# Editing a minibinder against a MerR family regulator

The target was a MerR family transcriptional regulator from Eubacteriales, possibly a single domain of it.

Target sequence: MRIKEVAEEFGLLPTTLRFYEEKGLTPPVPRDAHGVRDYGEYERGWVKFIKCMRGAGCSIAMLQKYSRLCREGDETVPERLALLKAQYSALEEKERALKESLAVLRGKIDTYDQHLLQLEKKLRDTP

Starting binder: SKKLTEADKKFLRSLMNILKEKLRRLGFSDDDVEFRAYMVVDRIKRLLKGVDPDEDDPDDDPIQ

Predicted complex (target, then binder):
Amino acid sequence: MRIKEVAEEFGLLPTTLRFYEEKGLTPPVPRDAHGVRDYGEYERGWVKFIKCMRGAGCSIAMLQKYSRLCREGDETVPERLALLKAQYSALEEKERALKESLAVLRGKIDTYDQHLLQLEKKLRDTP
Amino acid sequence: SKKLTEADKKFLRSLMNILKEKLRRLGFSDDDVEFRAYMVVDRIKRLLKGVDPDEDDPDDDPIQ
């Protein structure tokens, strides 16, 4: 499959796919006899995985390390799991902070309506 | 497609470093620095080679 078709499949730019390969996020893509990239199921599976992980907030540096560890073999599975767990924990912290921010805004919204209603009442009752 | 000269490659590497440093000074994250600099330099590379940015280049010249 050609780079333009793969980019369309995943809603990415061809430049993004070249970036993934050059930075080692995805494995080297096989070239045909004319030197053109030919994505197979293995390469497309990696593109899908990296896109998903970037959407989950994984850094380029984290995914470079993850991909390198995958190429080194099954002995690295514990370290790869640790990387995933660290990202999960980072997202849990962001979720807690977001929930706190939402609670603050909800309180402000609730009190704003009461403040606005009292101000409107004062304006109507003023001679 | 047109093959890059060694001068072209040196220019692209220098531009990459300049863009990364500029983006860092503007406060972009490490990820944004890497990705944004690559996007600009890759486009310029393709202009120098006379290739469509949306197509593959069988004579690809890696930036790094």

Every structure and binding outcome here was computed, not measured in an experiment.

## 1. Binder positions 31 and 38

The first design put tyrosine in place of Asp31 and aspartate in place of Tyr38, both on the binder's second helix. Asp31 had a salt bridge to target Arg54, touched Ser59 and hydrogen-bonded to the Ile60 backbone. Tyr38 lay against target Thr15, Arg18, Phe19 and Glu22, hydrogen-bonding to the last.

Predicted affinity fell sharply from the starting binder, which remained the current lead. No reliable pose emerged, perhaps because a charge pair and a broad aromatic contact were removed together.

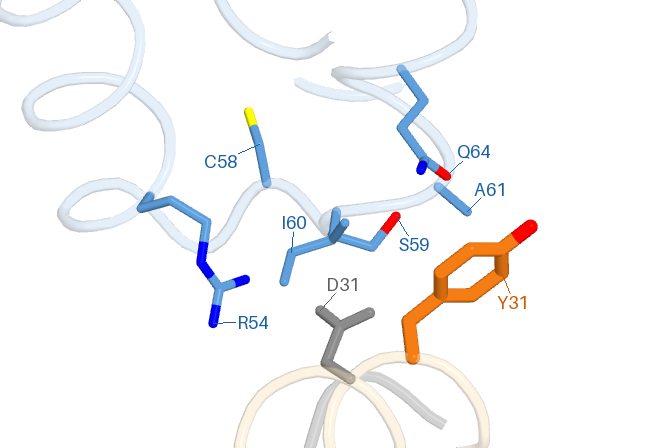
Tyrosine in place of Asp31 near target Arg54, Ser59 and Ile60, with the old side chain gray, the new one orange and target residues blue. In every panel, a dashed line is a polar contact in that particular model; the text follows the consensus of the predictions, so the two can differ.

## 2. Binder positions 31 and 56

Asparagine went in place of both Asp31, the partner of target Arg54, and Asp56. From the binder's tail loop, Asp56 touched target Ile3 and Val36 and held Arg37 by a salt bridge and a backbone hydrogen bond.

The pair was predicted to weaken binding greatly. Asn31 still reached target Ser59 and Ile60, and Asn56 only Val36. Both salt bridges vanished, as did two others from the tail. Asparagine keeps aspartate's shape, so lost charge was the likely cause.

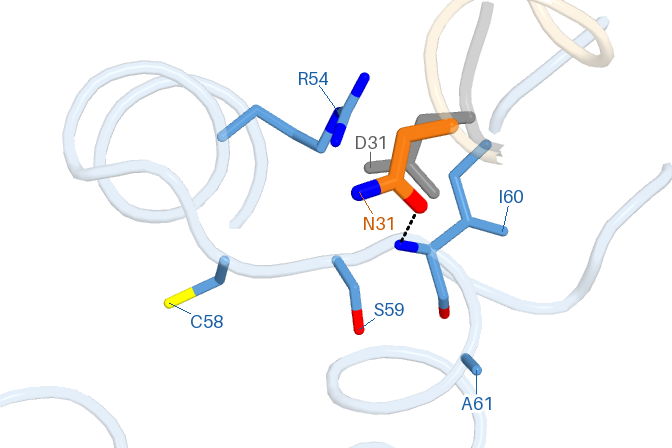
Asparagine in place of Asp31 near target Arg54, Ser59 and Ile60.

## 3. Binder positions 58 and 63

The tail received aspartate in place of Pro58, which rested on target Gly35, and arginine in place of Ile63, whose backbone hydrogen-bonded to target Glu22.

Computed binding hardly moved, and the edits were not kept. Asp58 still touched Gly35, while Arg63 bonded to the backbone of target Asp32. Several hydrogen bonds to Glu22 disappeared, possibly offset by new tail contacts with target Arg18 and Gly35.

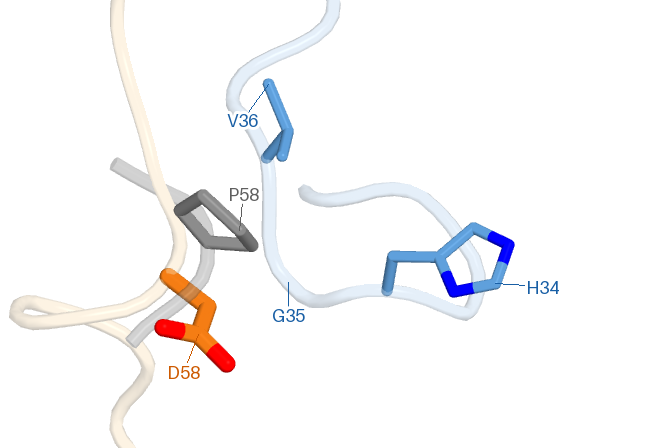
Aspartate in place of Pro58 beside target His34, Gly35 and Val36.

## 4. Binder positions 31, 35 and 46

The second helix took glutamine in place of Asp31, methionine in place of Phe35 and threonine in place of Arg46. Asp31 paired with target Arg54, and Phe35 covered target Thr16 and Phe19. Arg46 leaned on target Arg18, near its positive charge and that of Arg37.

Computed binding went down. Gln31 offered Arg54 only a neutral hydrogen bond, Met35 touched just Phe19, and Thr46 scarcely reached Arg18. These losses may have outweighed any relief from charge repulsion.

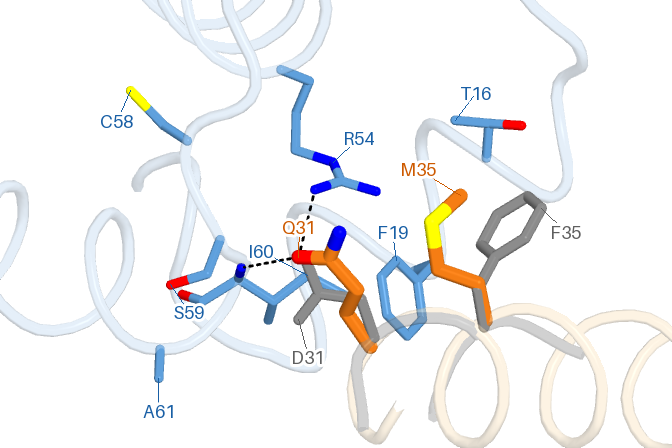
Glutamine in place of Asp31 and methionine in place of Phe35, with target Thr16, Phe19, Arg54 and Ile60.

## 5. Binder positions 35 and 46

This design had glutamine in place of Phe35, which contacted target Thr16 and Phe19, and tyrosine in place of Arg46, which sat among target arginines.

Predicted affinity rose, and the design became the current lead. Gln35 retained the Phe19 contact. Tyr46 lay against target Arg18 and hydrogen-bonded to it, as the backbone of binder Glu55 now also did. Exchanging a repelling charge for a polar ring plausibly helped, though neither edit was tested alone.

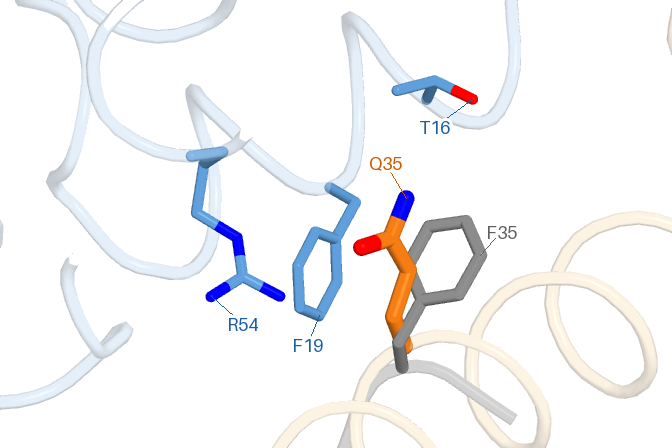
Glutamine in place of Phe35 near target Thr16, Phe19 and Arg54.

## 6. Binder positions 34 and 55

Next came tyrosine in place of helix residue Glu34 and aspartate in place of tail residue Glu55. The glutamates formed salt bridges with target Lys23 and Lys4, respectively.

These edits were expected to hurt binding and were dropped. Tyr34 lay against target Phe19 and Lys23 but could not pair charges. Asp55 kept the backbone bond to target Arg18 yet missed Lys4, probably because it was one carbon shorter.

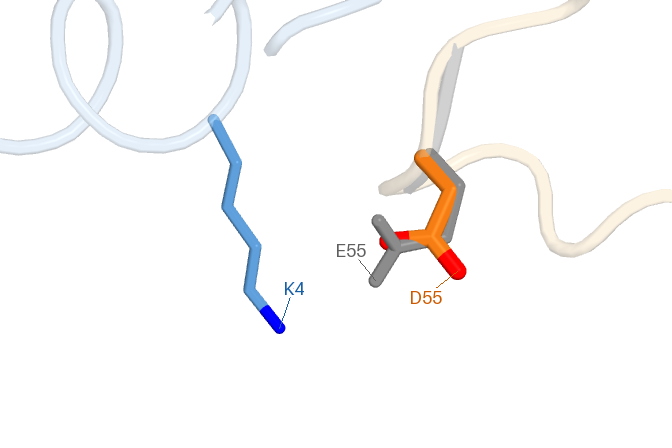
Aspartate in place of Glu55 near target Lys4.

## 7. Binder positions 38 and 55

Glutamate was tried in place of Tyr38, whose ring spanned target Arg18, Phe19 and Glu22, with histidine in place of Glu55, the partner of target Lys4.

Predicted affinity fell below the current lead's. Glu38 touched Phe19 and gained a salt bridge to target Lys23, but left Arg18 and Glu22. His55 lost Lys4, and binder Asp60 let go of target Arg37. The new charge pair apparently could not repay these losses.

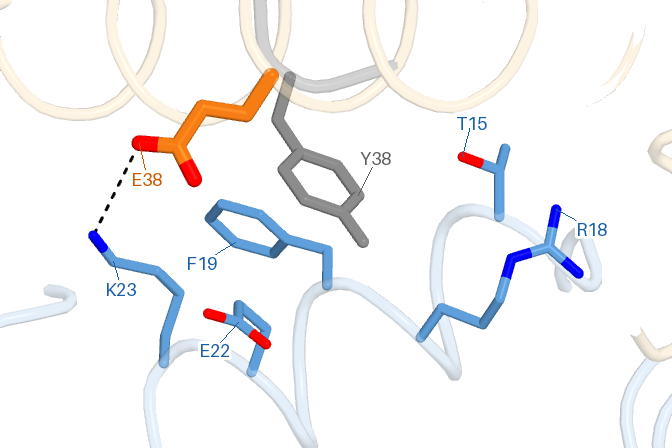
Glutamate in place of Tyr38 among target Arg18, Phe19, Glu22 and Lys23.

## 8. Binder positions 31, 56 and 57

The edits were glutamate in place of Asp31, proline in place of Asp56 and phenylalanine in place of Asp57. The first two aspartates paired with target Arg54 and Arg37, and the third bonded through its backbone to target Arg31.

Computed binding went down steeply. Glu31 preserved its predecessor's contacts, whereas Pro56 touched only target Arg2 and Phe57 merely grazed Gly35 and Val36. The disrupted tail seemed the likelier cause, even though binder Asp59 picked up Arg37.

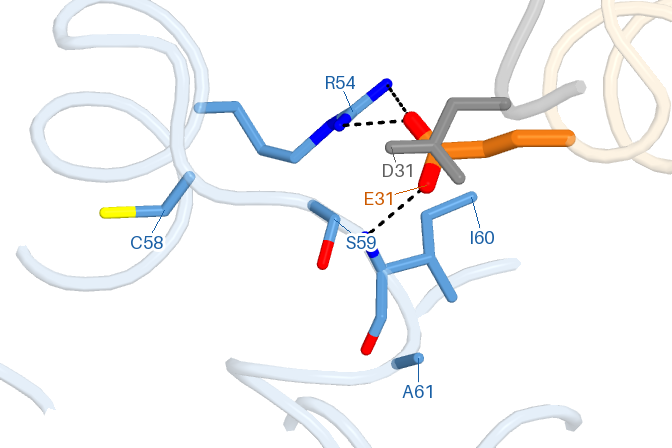
Glutamate in place of Asp31 near target Arg54, Ser59 and Ile60.

## 9. Binder positions 31, 56 and 63

Proline went in place of Asp31, and asparagine in place of both Asp56 and Ile63. Those residues had engaged target Arg54, Arg37 and Glu22, respectively.

A large loss of affinity was predicted, along with a shifted pose. Pro31 touched only target Ile60, Asn56 moved to target Arg2 and the Lys4 backbone, and Asn63 had no lasting contact. Removing both acidic anchors probably let the binder slide, and proline may also have disturbed the helix.

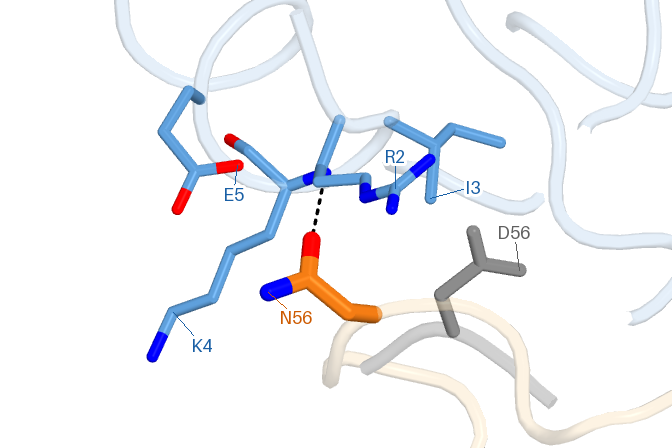
Asparagine in place of Asp56 near target Arg2, Ile3 and Lys4, with the old binder laid onto the new pose.

## 10. Binder positions 16, 38 and 64

This design carried arginine in place of Met16, phenylalanine in place of Tyr38 and asparagine in place of Gln64. Met16, on the first helix, had no steady target contact. Tyr38 covered target Arg18, Phe19 and Glu22, hydrogen-bonding to Glu22, which Gln64 only brushed.

The combination was predicted to strengthen binding and took over as the current lead. Phe38 covered the same three residues, so the tyrosine hydroxyl appeared dispensable, and binder Asp42 settled against Arg18. Arg16 and Asn64 made no steady contacts. With some other contacts lost, the gain had no clear explanation or single source.

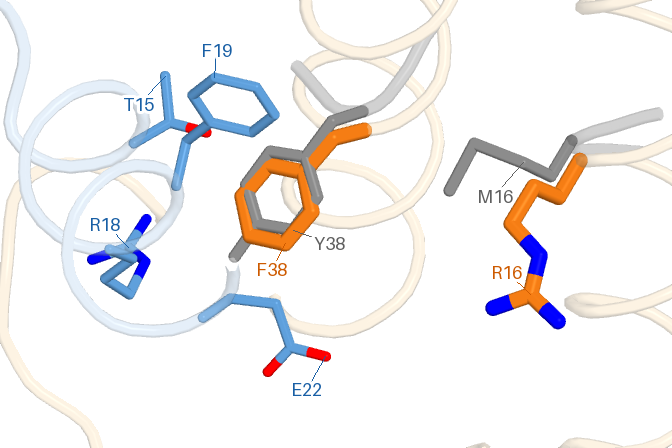
Phenylalanine in place of Tyr38 and arginine in place of Met16, with target Thr15, Arg18, Phe19 and Glu22.

## 11. Binder positions 34, 53 and 58

Glutamine was put in place of Glu34, aspartate in place of Pro53 and valine in place of Pro58. Glu34 paired with target Lys23. In the tail, Pro53's backbone bonded to target Arg18, and Pro58 touched target Gly35.

Computed binding went down, so the edits were set aside. Both tail positions kept their contacts and the tail gained two salt bridges, but Gln34 touched only target Phe19 and binder Tyr46 lost its hydrogen bond to Arg18. Target Lys23 now faced binder Lys20 without Glu34's balancing charge, a possible penalty.

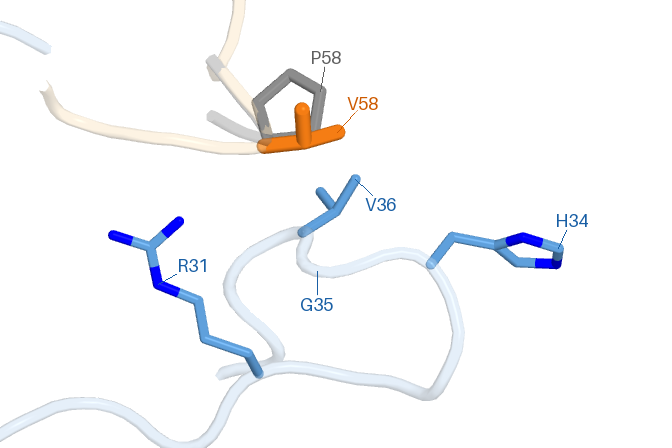
Valine in place of Pro58 near target Arg31, His34, Gly35 and Val36.

## 12. Binder positions 38, 55 and 58

This design used leucine in place of Phe38, glutamine in place of Glu55 and valine in place of Pro58. Their main target partners had been the Arg18, Phe19 and Glu22 patch, Lys4, and Gly35, respectively.

Predicted affinity dropped far below the current lead's. Leu38 touched target Phe19 and Lys23 but left Arg18 and Glu22, Gln55 lost the salt bridge, and Val58 only skimmed the Gly35 loop. Leucine probably could not stand in for a flat ring, though the tail edits may have shared the cost.

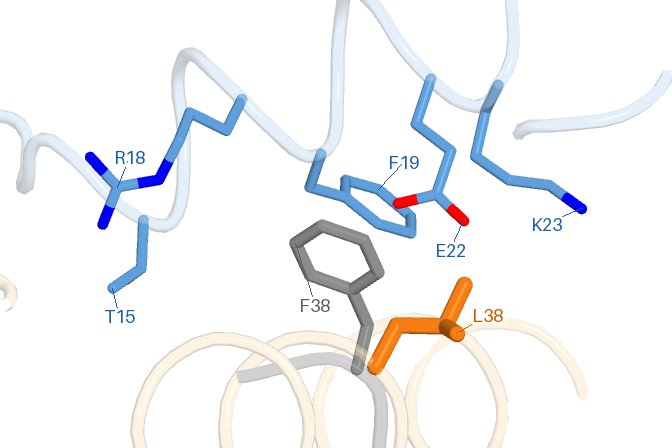
Leucine in place of Phe38 among target Arg18, Phe19, Glu22 and Lys23.

## 13. Binder positions 21 and 44

Alanine went in place of Glu21 on the first helix, and valine in place of Ile44 on the second. Neither original residue steadily touched the target.

Computed binding stayed about level, and the current lead stood. The smaller side chains made no steady contacts either, which likely explained the result.

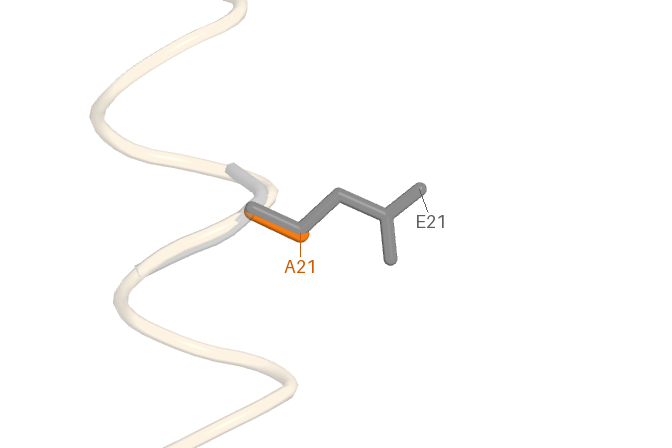
Alanine in place of Glu21, with no target residue close enough to draw.

## 14. Binder positions 8 and 51

The edits were asparagine in place of Asp8, on the first helix, and leucine in place of loop residue Val51. Both positions lacked lasting target contacts.

They were expected neither to help nor to hurt, and were not retained. Both new residues stayed out of the interface, suggesting that an acid mattered mainly where it met a target partner.

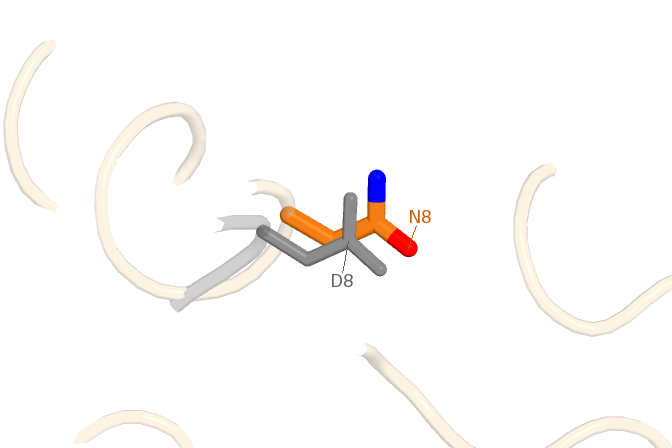
Asparagine in place of Asp8, with no target residue within drawing range.

## 15. Binder positions 22 and 51

Arginine in place of first-helix Lys22 accompanied leucine in place of Val51. Neither position had a regular target partner.

Predicted affinity was essentially unchanged, as was the current lead. These conservative edits found no partner either, and presumably left the interface undisturbed.

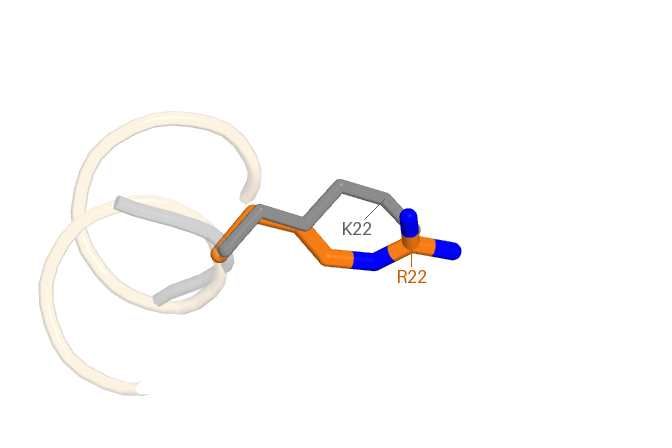
Arginine in place of Lys22, with no target residue near enough to show.

## 16. Binder positions 46, 53 and 55

Lysine went in place of both Tyr46 and Glu55, and alanine in place of Pro53. All three hydrogen-bonded to target Arg18, the tail residues through their backbones, and Glu55 also paired with target Lys4.

The design was predicted to weaken binding severely. Ala53 kept its backbone bond, but Lys46 brought a like charge beside Arg18, and Lys55 lost both of Glu55's interactions. Repulsion from this basic surface was the likely reason.

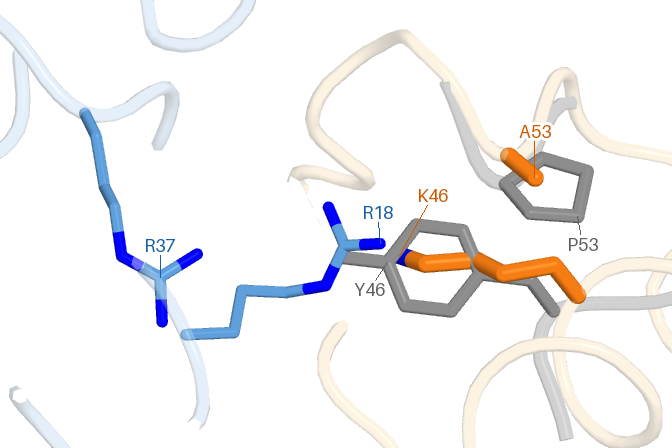
Lysine in place of Tyr46 and alanine in place of Pro53, near target Arg18 and Arg37.

## The best design and what the target wants

Design 10 was the best overall, with a confidently modelled interface and far stronger predicted binding than the starting binder. It carried Gln35 and Tyr46 from design 5, plus Arg16, Phe38 and Asn64.

Final binder: SKKLTEADKKFLRSLRNILKEKLRRLGFSDDDVEQRAFMVVDRIKYLLKGVDPDEDDPDDDPIN

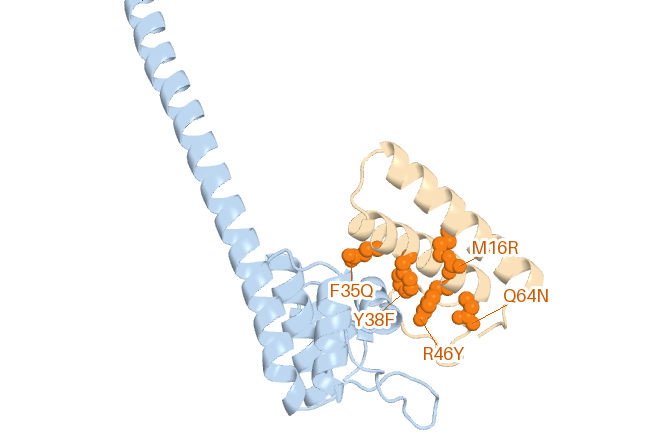
The final complex, with the target pale blue, the binder pale orange and side chains differing from the start as orange spheres.

Edits always came in groups, so preferences at single positions remained inferences. The predictions favored acidic binder residues facing the target's positive charges: Asp31 at Arg54, Glu34 at Lys23, Asp42 at Arg18, Glu55 at Lys4 and Asp56 at Arg37. At binder position 55, glutamate's length seemed to matter as well as its charge.

They also favored an aromatic ring at binder position 38, across target Arg18, Phe19 and Glu22, and a neutral, hydrogen-bonding tyrosine at position 46 against Arg18. Binder Gln35 on target Phe19, Met39 on Thr15 and Pro58 on Gly35 filled out the interface. Edits confined to positions away from the target made little difference. The changes to avoid, by these predictions, were removing the paired acids, giving up the ring at position 38 and placing positive charge near target Arg18 or Lys4.